# Design review: a nanobody against a Micromonosporaceae anti-anti-sigma regulatory factor

The starting design was a 118-residue nanobody modelled against one face of an anti-anti-sigma regulatory factor from Micromonosporaceae. Every structure and outcome here was computed, and none was measured. Numbering is sequential along each chain, not by an antibody scheme.

Target sequence: MPQTSDRQPSLVDIERGDDGTLVVVPHGTVGAEHAGPLRRILVQAFRRERPSLVILDLADVAAVDPINLGTLIAAGEIAADQRVPIYYDNPPPILAGQLAAAGIPHQHVRTTDS

Starting nanobody: QVQLVESGGGLVQPGGSLRLSCAASGFTFKDYRMNWYRQVPGQGLEWVTSINVEGKANYADSVKGRFTVSRDNPKSTVSLQMNSLKPEDTGVYYCMARKPLHPLDDHWGQGTQVTVSS

Predicted structure:
Amino acid sequence: MPQTSDRQPSLVDIERGDDGTLVVVPHGTVGAEHAGPLRRILVQAFRRERPSLVILDLADVAAVDPINLGTLIAAGEIAADQRVPIYYDNPPPILAGQLAAAGIPHQHVRTTDS
Amino acid sequence: QVQLVESGGGLVQPGGSLRLSCAASGFTFKDYRMNWYRQVPGQGLEWVTSINVEGKANYADSVKGRFTVSRDNPKSTVSLQMNSLKPEDTGVYYCMARKPLHPLDDHWGQGTQVTVSS
Repeated sequence: MPQTSDRQPSLVDIERGDDGTLVVVPHGTVGAEHAGPLRRILVQAFRRERPSLVILDLADVAAVDPINLGTLIAAGEIAADQRVPIYYDNPPPILAGQLAAAGIPHQHVRTTDS
Repeated sequence: QVQLVESGGGLVQPGGSLRLSCAASGFTFKDYRMNWYRQVPGQGLEWVTSINVEGKANYADSVKGRFTVSRDNPKSTVSLQMNSLKPEDTGVYYCMARKPLHPLDDHWGQGTQVTVSS
């Protein structure tokens, strides 16, 4: 028999604020198993929920494969088209460089400075 | 004042175990996602694990199956059980607290040294 599924880790978590803020939290090495959930969450957000602010919280991200990097970049393009503010928070240094190289404006990439 | 204090680090032989603890004060602990990071010598800061407000844990691939994070909300404590330790687990382990919806509002401990060596 399979183990209980109510304690399975979520590959991508969602946090929703009463003010229309949506925070999307991918975890770990963002690869093939994340691609469906991440895309589904972002598509649902931009097509149905119409949030007032989207934050991609990248603090728990170890690395991102090319497909999921493309999804993160596409989210920025869709947000711009819909005039929804979007931020990429706390990316590890390599991911921050990948976002910059893909043309994500530096003011959309935020970090906690000490 | 917000304070996170890690403890439980030390010197251990490969294959051994350690349990780290992080005692929190100055904020509503149950409302925060708790995280462990490590600083490996000669390397940058590396995410190890997180446990959200509902108690759901996520782990870096390098520690899955060996490390277990848990939280005790009444005691305002997050713990990291580290089994089957390897030399590459050597580093300073930091506890970090982050409130949901506020990814830039983090609080860090001072760290505790873990050394895995013969």

The nanobody lay across an acidic patch of strands and loops. Its Arg33 (CDR1) formed salt bridges with target Asp57 and Asp60, and Arg98 (CDR3) also paired with Asp57. Framework Trp47 and CDR2 Ser50 hydrogen-bonded to target Asp60. Further along CDR3, Leu101 rested on target Glu15, Arg16 and Gly17, Pro103 on Ile55, Asp57 and Asp89, and Leu104 on Asp89, Arg110 and Thr111. Each round applied script-chosen swaps to the working design, the best nanobody up to that point.

Round 1. The predicted interaction of the Lys56Ala, Leu101Lys and Leu104Phe variant was far weaker than that of the starting design. CDR2 Lys56 had paired with target Asp13, and the CDR3 leucines had covered the Glu15 and Arg110 regions. No reliable pose emerged, so the responsible swap could not be identified.

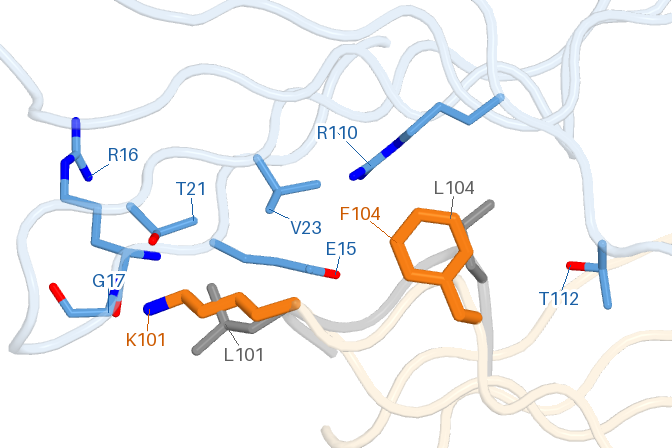
Leu104Phe and Leu101Lys laid onto the earlier pose near target Glu15, Arg16 and Arg110, with old side chains gray, new ones orange and target residues blue. Dashes in these pictures mark polar contacts in a single prediction; a bond that most other predictions lack is treated as absent in the text.

Round 2. With Asp31Asn, Val53Thr and Asn58Tyr introduced, predicted affinity rose, and this became the working design. Positions 31 and 53 had no steady target contact before or after. In CDR2, Asn58 had touched only target His27, whereas tyrosine also packed against Leu11 and Asp13 and hydrogen-bonded to Asp13 and the Ser10 backbone. Binder Asn52 gained a hydrogen bond to target Asp13 too. The ring's wider coverage was a plausible cause, though it was not tested alone.

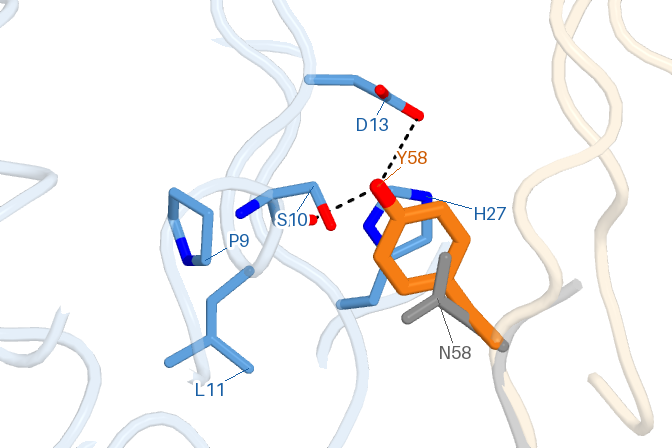
Asn58Tyr beside target Ser10, Leu11, Asp13 and His27.

Round 3. The Arg98Leu variant looked like a far worse binder in the model, and was dropped. Arginine had formed a salt bridge with target Asp57, and with leucine no dependable pose was found. A hydrocarbon side chain cannot pair with a carboxylate, which probably explained the loss.

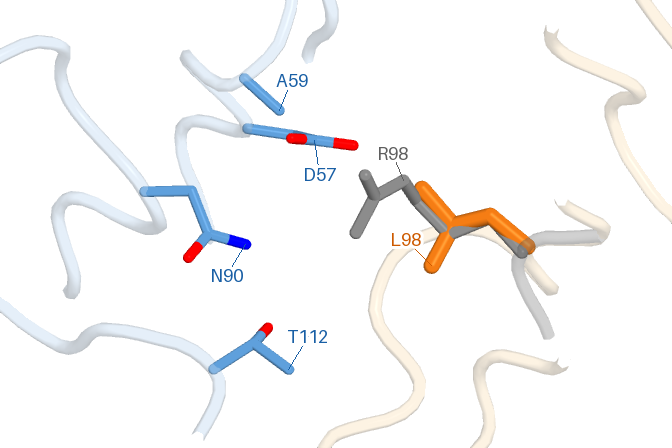
Arg98Leu laid onto the earlier pose near target Asp57 and Ala59.

Round 4. The verdict on Ser50Thr, Pro100Tyr and Leu104Ile was much poorer predicted binding. Thr50 touched target His27 instead of bonding to Asp60. Pro100 had only grazed target Glu15, while Tyr100 reached Val23, Ile55 and Asp57, and Ile104 traded Thr111 for Thr112. The pose shifted, separating binder Arg33 from target Asp57 and Leu101 from Glu15. The new contacts apparently did not repay those displaced.

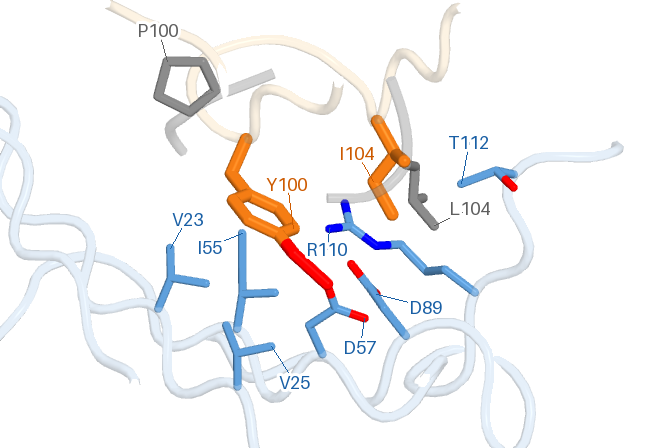
Leu104Ile and Pro100Tyr near target Val23, Ile55, Asp57, Asp89 and Arg110.

Round 5. Predicted affinity for Tyr58Arg, Leu101Thr and Asp106Glu was compromised. Arg58 made a salt bridge with target Asp13, but binder Asn52 lost its bond to that residue. Thr101 kept leucine's contacts, and Glu106 added a hydrogen bond to target Thr112. These seemingly reasonable contacts did not explain the decline.

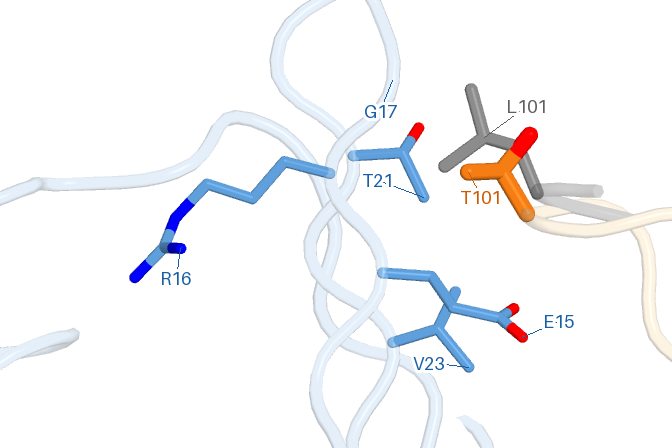
Leu101Thr beside target Glu15, Arg16 and Gly17.

Round 6. The modelled interaction of the Leu101Ala variant lost much of the working design's strength. Alanine kept the backbone hydrogen bond and packing at target Glu15 but no longer reached Arg16 or Gly17. This lone swap suggested that the position needed more side chain than a methyl group could lay along the strand.

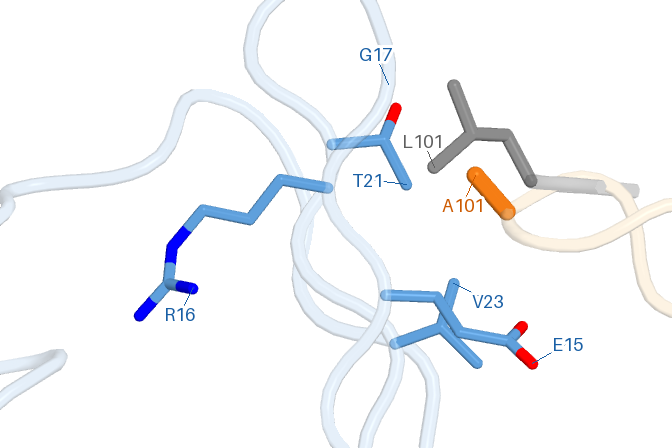
Leu101Ala beside target Glu15, Arg16 and Gly17.

Round 7. With Asp106Gln introduced, computed affinity rose, and the swap was carried forward. Both side chains packed against target Thr112 at the end of CDR3. Elsewhere, binder Arg33 left target Glu15 and Asp57, forming salt bridges with Asp13 and Asp60 and a hydrogen bond to His27. Removing a negative charge facing an acidic target may have helped, since the local contact was unchanged.

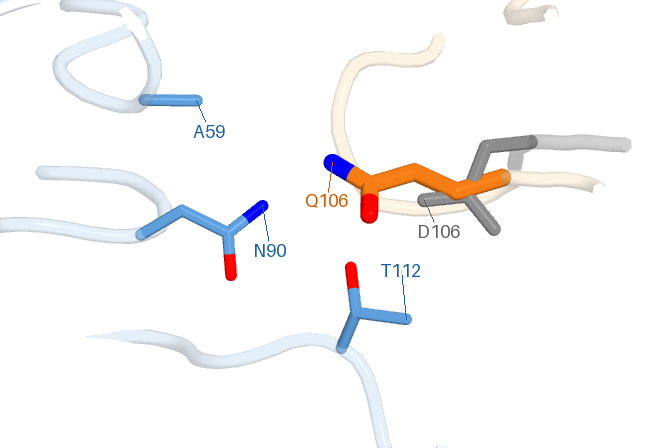
Asp106Gln near target Asn90 and Thr112.

Round 8. The Pro100Lys, Leu101Lys and Leu104His variant looked like a much worse binder than the working design in the prediction. Lys100 gained a salt bridge with target Glu15, but Lys101 left that strand and merely brushed Ile55. His104 bonded to target Arg110 while giving up Asp89, Thr111 and Thr112. Added positive charge apparently could not make up for the lost CDR3 packing.

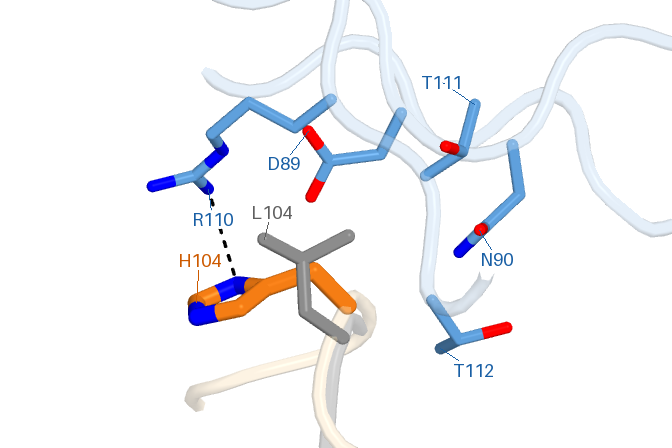
Leu104His near target Asp89, Arg110, Thr111 and Thr112.

Round 9. For Pro100Phe, Leu104Gln and Gln106Tyr, predicted binding came out about the same, so the working design stayed. Phe100 still touched target Glu15, and Tyr106 still touched Thr112. Gln104 lost target Thr111 and Thr112 but hydrogen-bonded to Asp89 and Asn90. Polar bonds may have substituted for leucine's packing, though the swaps could also have offset one another.

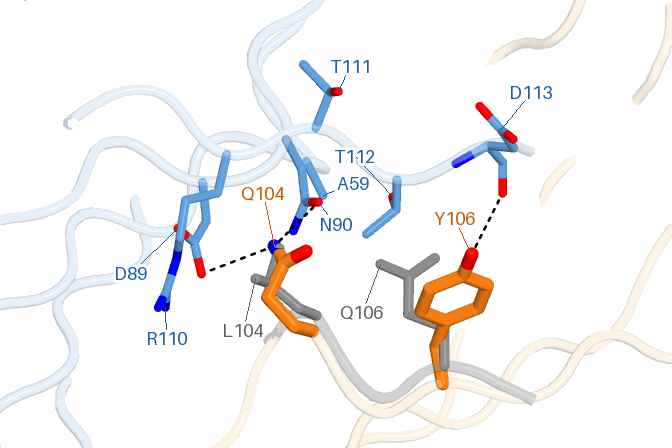
Leu104Gln and Gln106Tyr near target Asp89, Asn90, Arg110 and Thr112.

Round 10. Modelled affinity for Asn52Arg, Leu101Ile and Leu104Ala was severely compromised. Arg52 replaced a hydrogen bond to target Asp13 with salt bridges to Asp13 and Glu15, and Ile101 kept leucine's contacts while adding Thr21. Ala104, however, scarcely reached target Asp89 and Asn90. The pose moved, and binder Arg33 and Tyr37 lost target Asp60. Either the shortened side chain at 104 or the bulkier one at 52 could have unseated it.

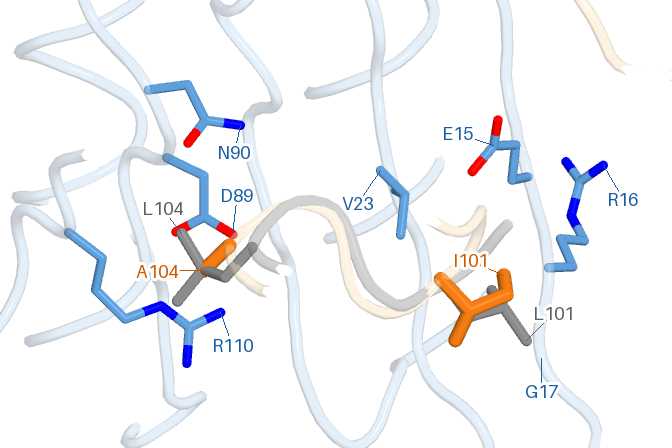
Leu101Ile and Leu104Ala near target Glu15, Arg16, Gly17, Asp89 and Asn90.

Round 11. The predicted interaction of the Arg33Lys, Tyr58Val and Leu101Ile variant lost strength against the working design. Lys33 kept the salt bridge with target Asp60 but lost Asp13 and His27. Val58 touched only target His27, while Ile101 again added Thr21. Binder Asn52 also released target Asp13, so thinner coverage of that aspartate was a likely contributor.

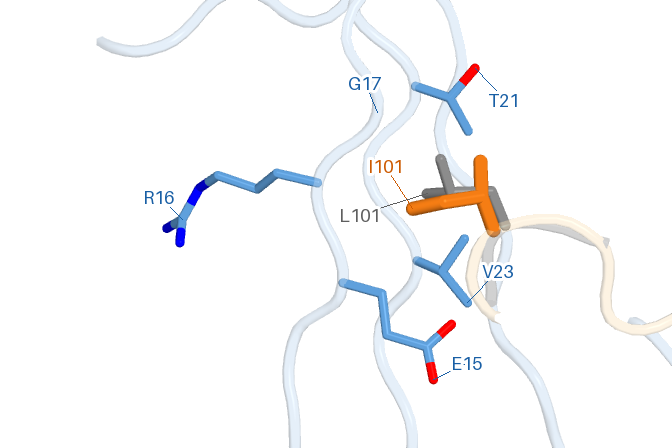
Leu101Ile beside target Glu15, Arg16, Gly17 and Thr21.

Round 12. With Leu101Arg introduced, predicted affinity held steady, and leucine was retained. Arginine preserved the backbone hydrogen bond to target Glu15 but packed against Thr21 and Val23 instead of Glu15, Arg16 and Gly17. Its long aliphatic stem probably supplied the packing that alanine could not, so this position did not strictly require a hydrophobic residue.

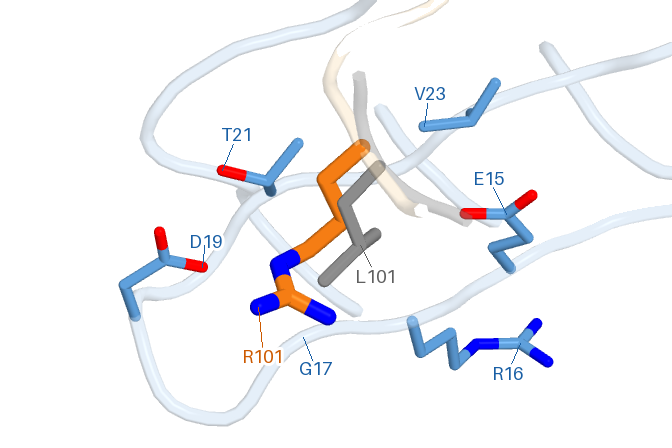
Leu101Arg near target Glu15, Thr21 and Val23.

Round 13. The Tyr58Phe, Leu101Pro and Pro103Ser variant looked like a far worse binder in the model. Phe58 kept target Asp13 and His27 but lost Leu11. Pro101 touched only target Val23, and the backbone bond to Glu15 vanished, consistent with proline's lack of an amide hydrogen. Ser103 made no lasting contact where proline had covered target Ile55, Asp57 and Asp89. The CDR3 losses seemed the likelier cause.

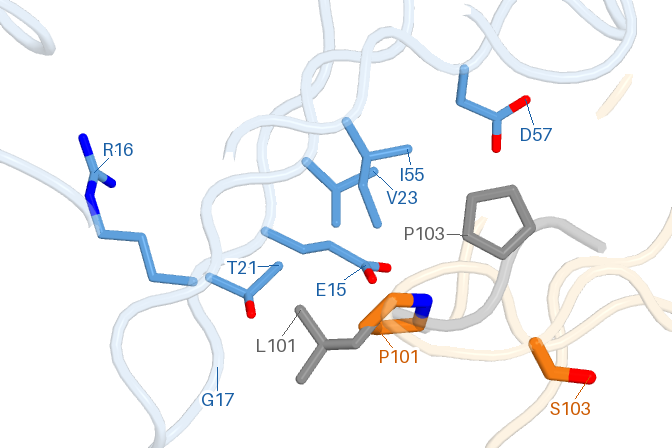
Leu101Pro and Pro103Ser near target Glu15, Val23, Ile55 and Asp57.

Round 14. The result for Arg33Glu, Ser50Arg and Asn52His was much weaker predicted binding. The original residues had all bonded to target Asp13 or Asp60, and the variant could not be placed with confidence. Glu33 would face like charges and Arg50 might crowd serine's small site, but neither explanation was tested separately.

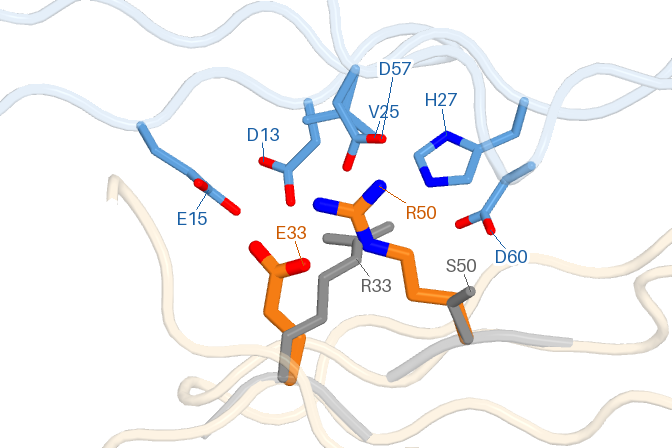
Arg33Glu and Ser50Arg laid onto the earlier pose near target Asp13, His27 and Asp60.

Round 15. Computed affinity for Tyr58Phe, Lys99Asn and Pro100Ala improved, making this the working design. Phe58 packed on target Asp13 and His27 without Leu11, position 99 still had no steady contact, and Ala100 touched Glu15 as proline had. Binder Arg33 gained target Val25 but lost Asp60, and Tyr37 bonded to the Ala59 backbone. These mixed changes did not clearly explain the gain, though removing proline may have let CDR3 settle differently.

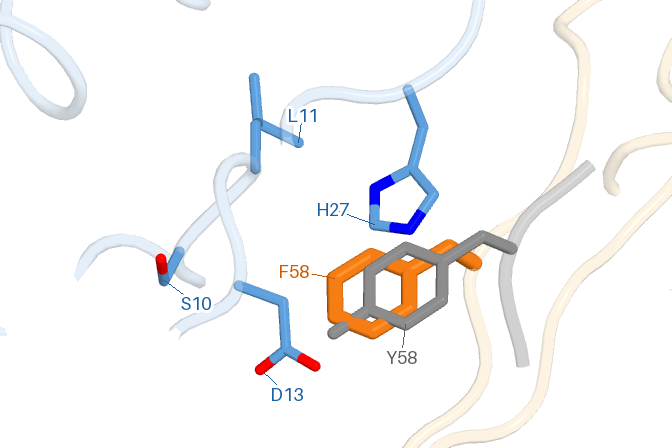
Tyr58Phe near target Leu11, Asp13 and His27.

Round 16. The predicted interaction of the Arg98Gly variant was far weaker than that of the working design. Arginine had packed against target Asp57 and Ala59 and formed salt bridges with Asp57 and Asp60. Glycine, like leucine earlier, yielded no trustworthy pose, which pointed to a need for the charged side chain.

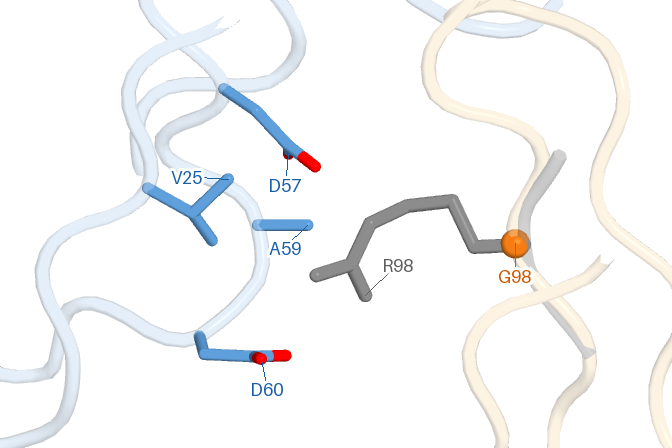
Arg98Gly laid onto the earlier pose near target Asp57, Ala59 and Asp60.

The best design overall came from round 15. It carried Asp31Asn, Val53Thr, Asn58Phe, Lys99Asn, Pro100Ala and Asp106Gln, and was predicted to bind far better than the start, with a confidently modelled interface.

Final nanobody: QVQLVESGGGLVQPGGSLRLSCAASGFTFKNYRMNWYRQVPGQGLEWVTSINTEGKAFYADSVKGRFTVSRDNPKSTVSLQMNSLKPEDTGVYYCMARNALHPLDQHWGQGTQVTVSS

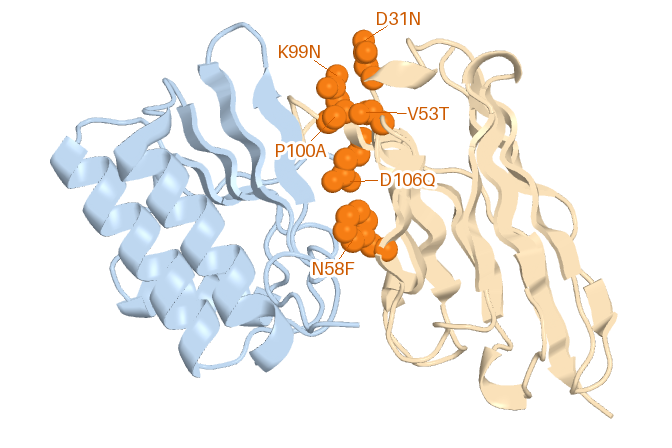
The final complex, with the target pale blue, the binder pale orange and side chains that differ from the start as orange spheres.

The predictions favored a binder that met this target's acidic face with well-placed arginines and close CDR3 packing. The clearest needs were binder Arg98, against target Asp57 and Asp60, and a substantial side chain at 101, either leucine or arginine, along the target's Glu15 strand. Neutral glutamine was preferred over aspartate at binder position 106.

The remaining preferences rested on combined swaps and were less certain. They favored an aromatic ring at binder position 58 over target Asp13 and His27, with Arg33 and Asn52 also engaging Asp13 and a small Ser50 bonding to Asp60. Binder Pro103 suited the target surface at Ile55, Asp57 and Asp89, and Leu104 suited Asp89, Arg110 and Thr111, with glutamine a possible alternative.

The predictions argued against replacing binder Arg98 or shrinking 101 to alanine, and more tentatively against proline at 101, small residues at 103 or 104, and an acid at 33. New salt bridges were not enough when the pose or the existing packing was lost.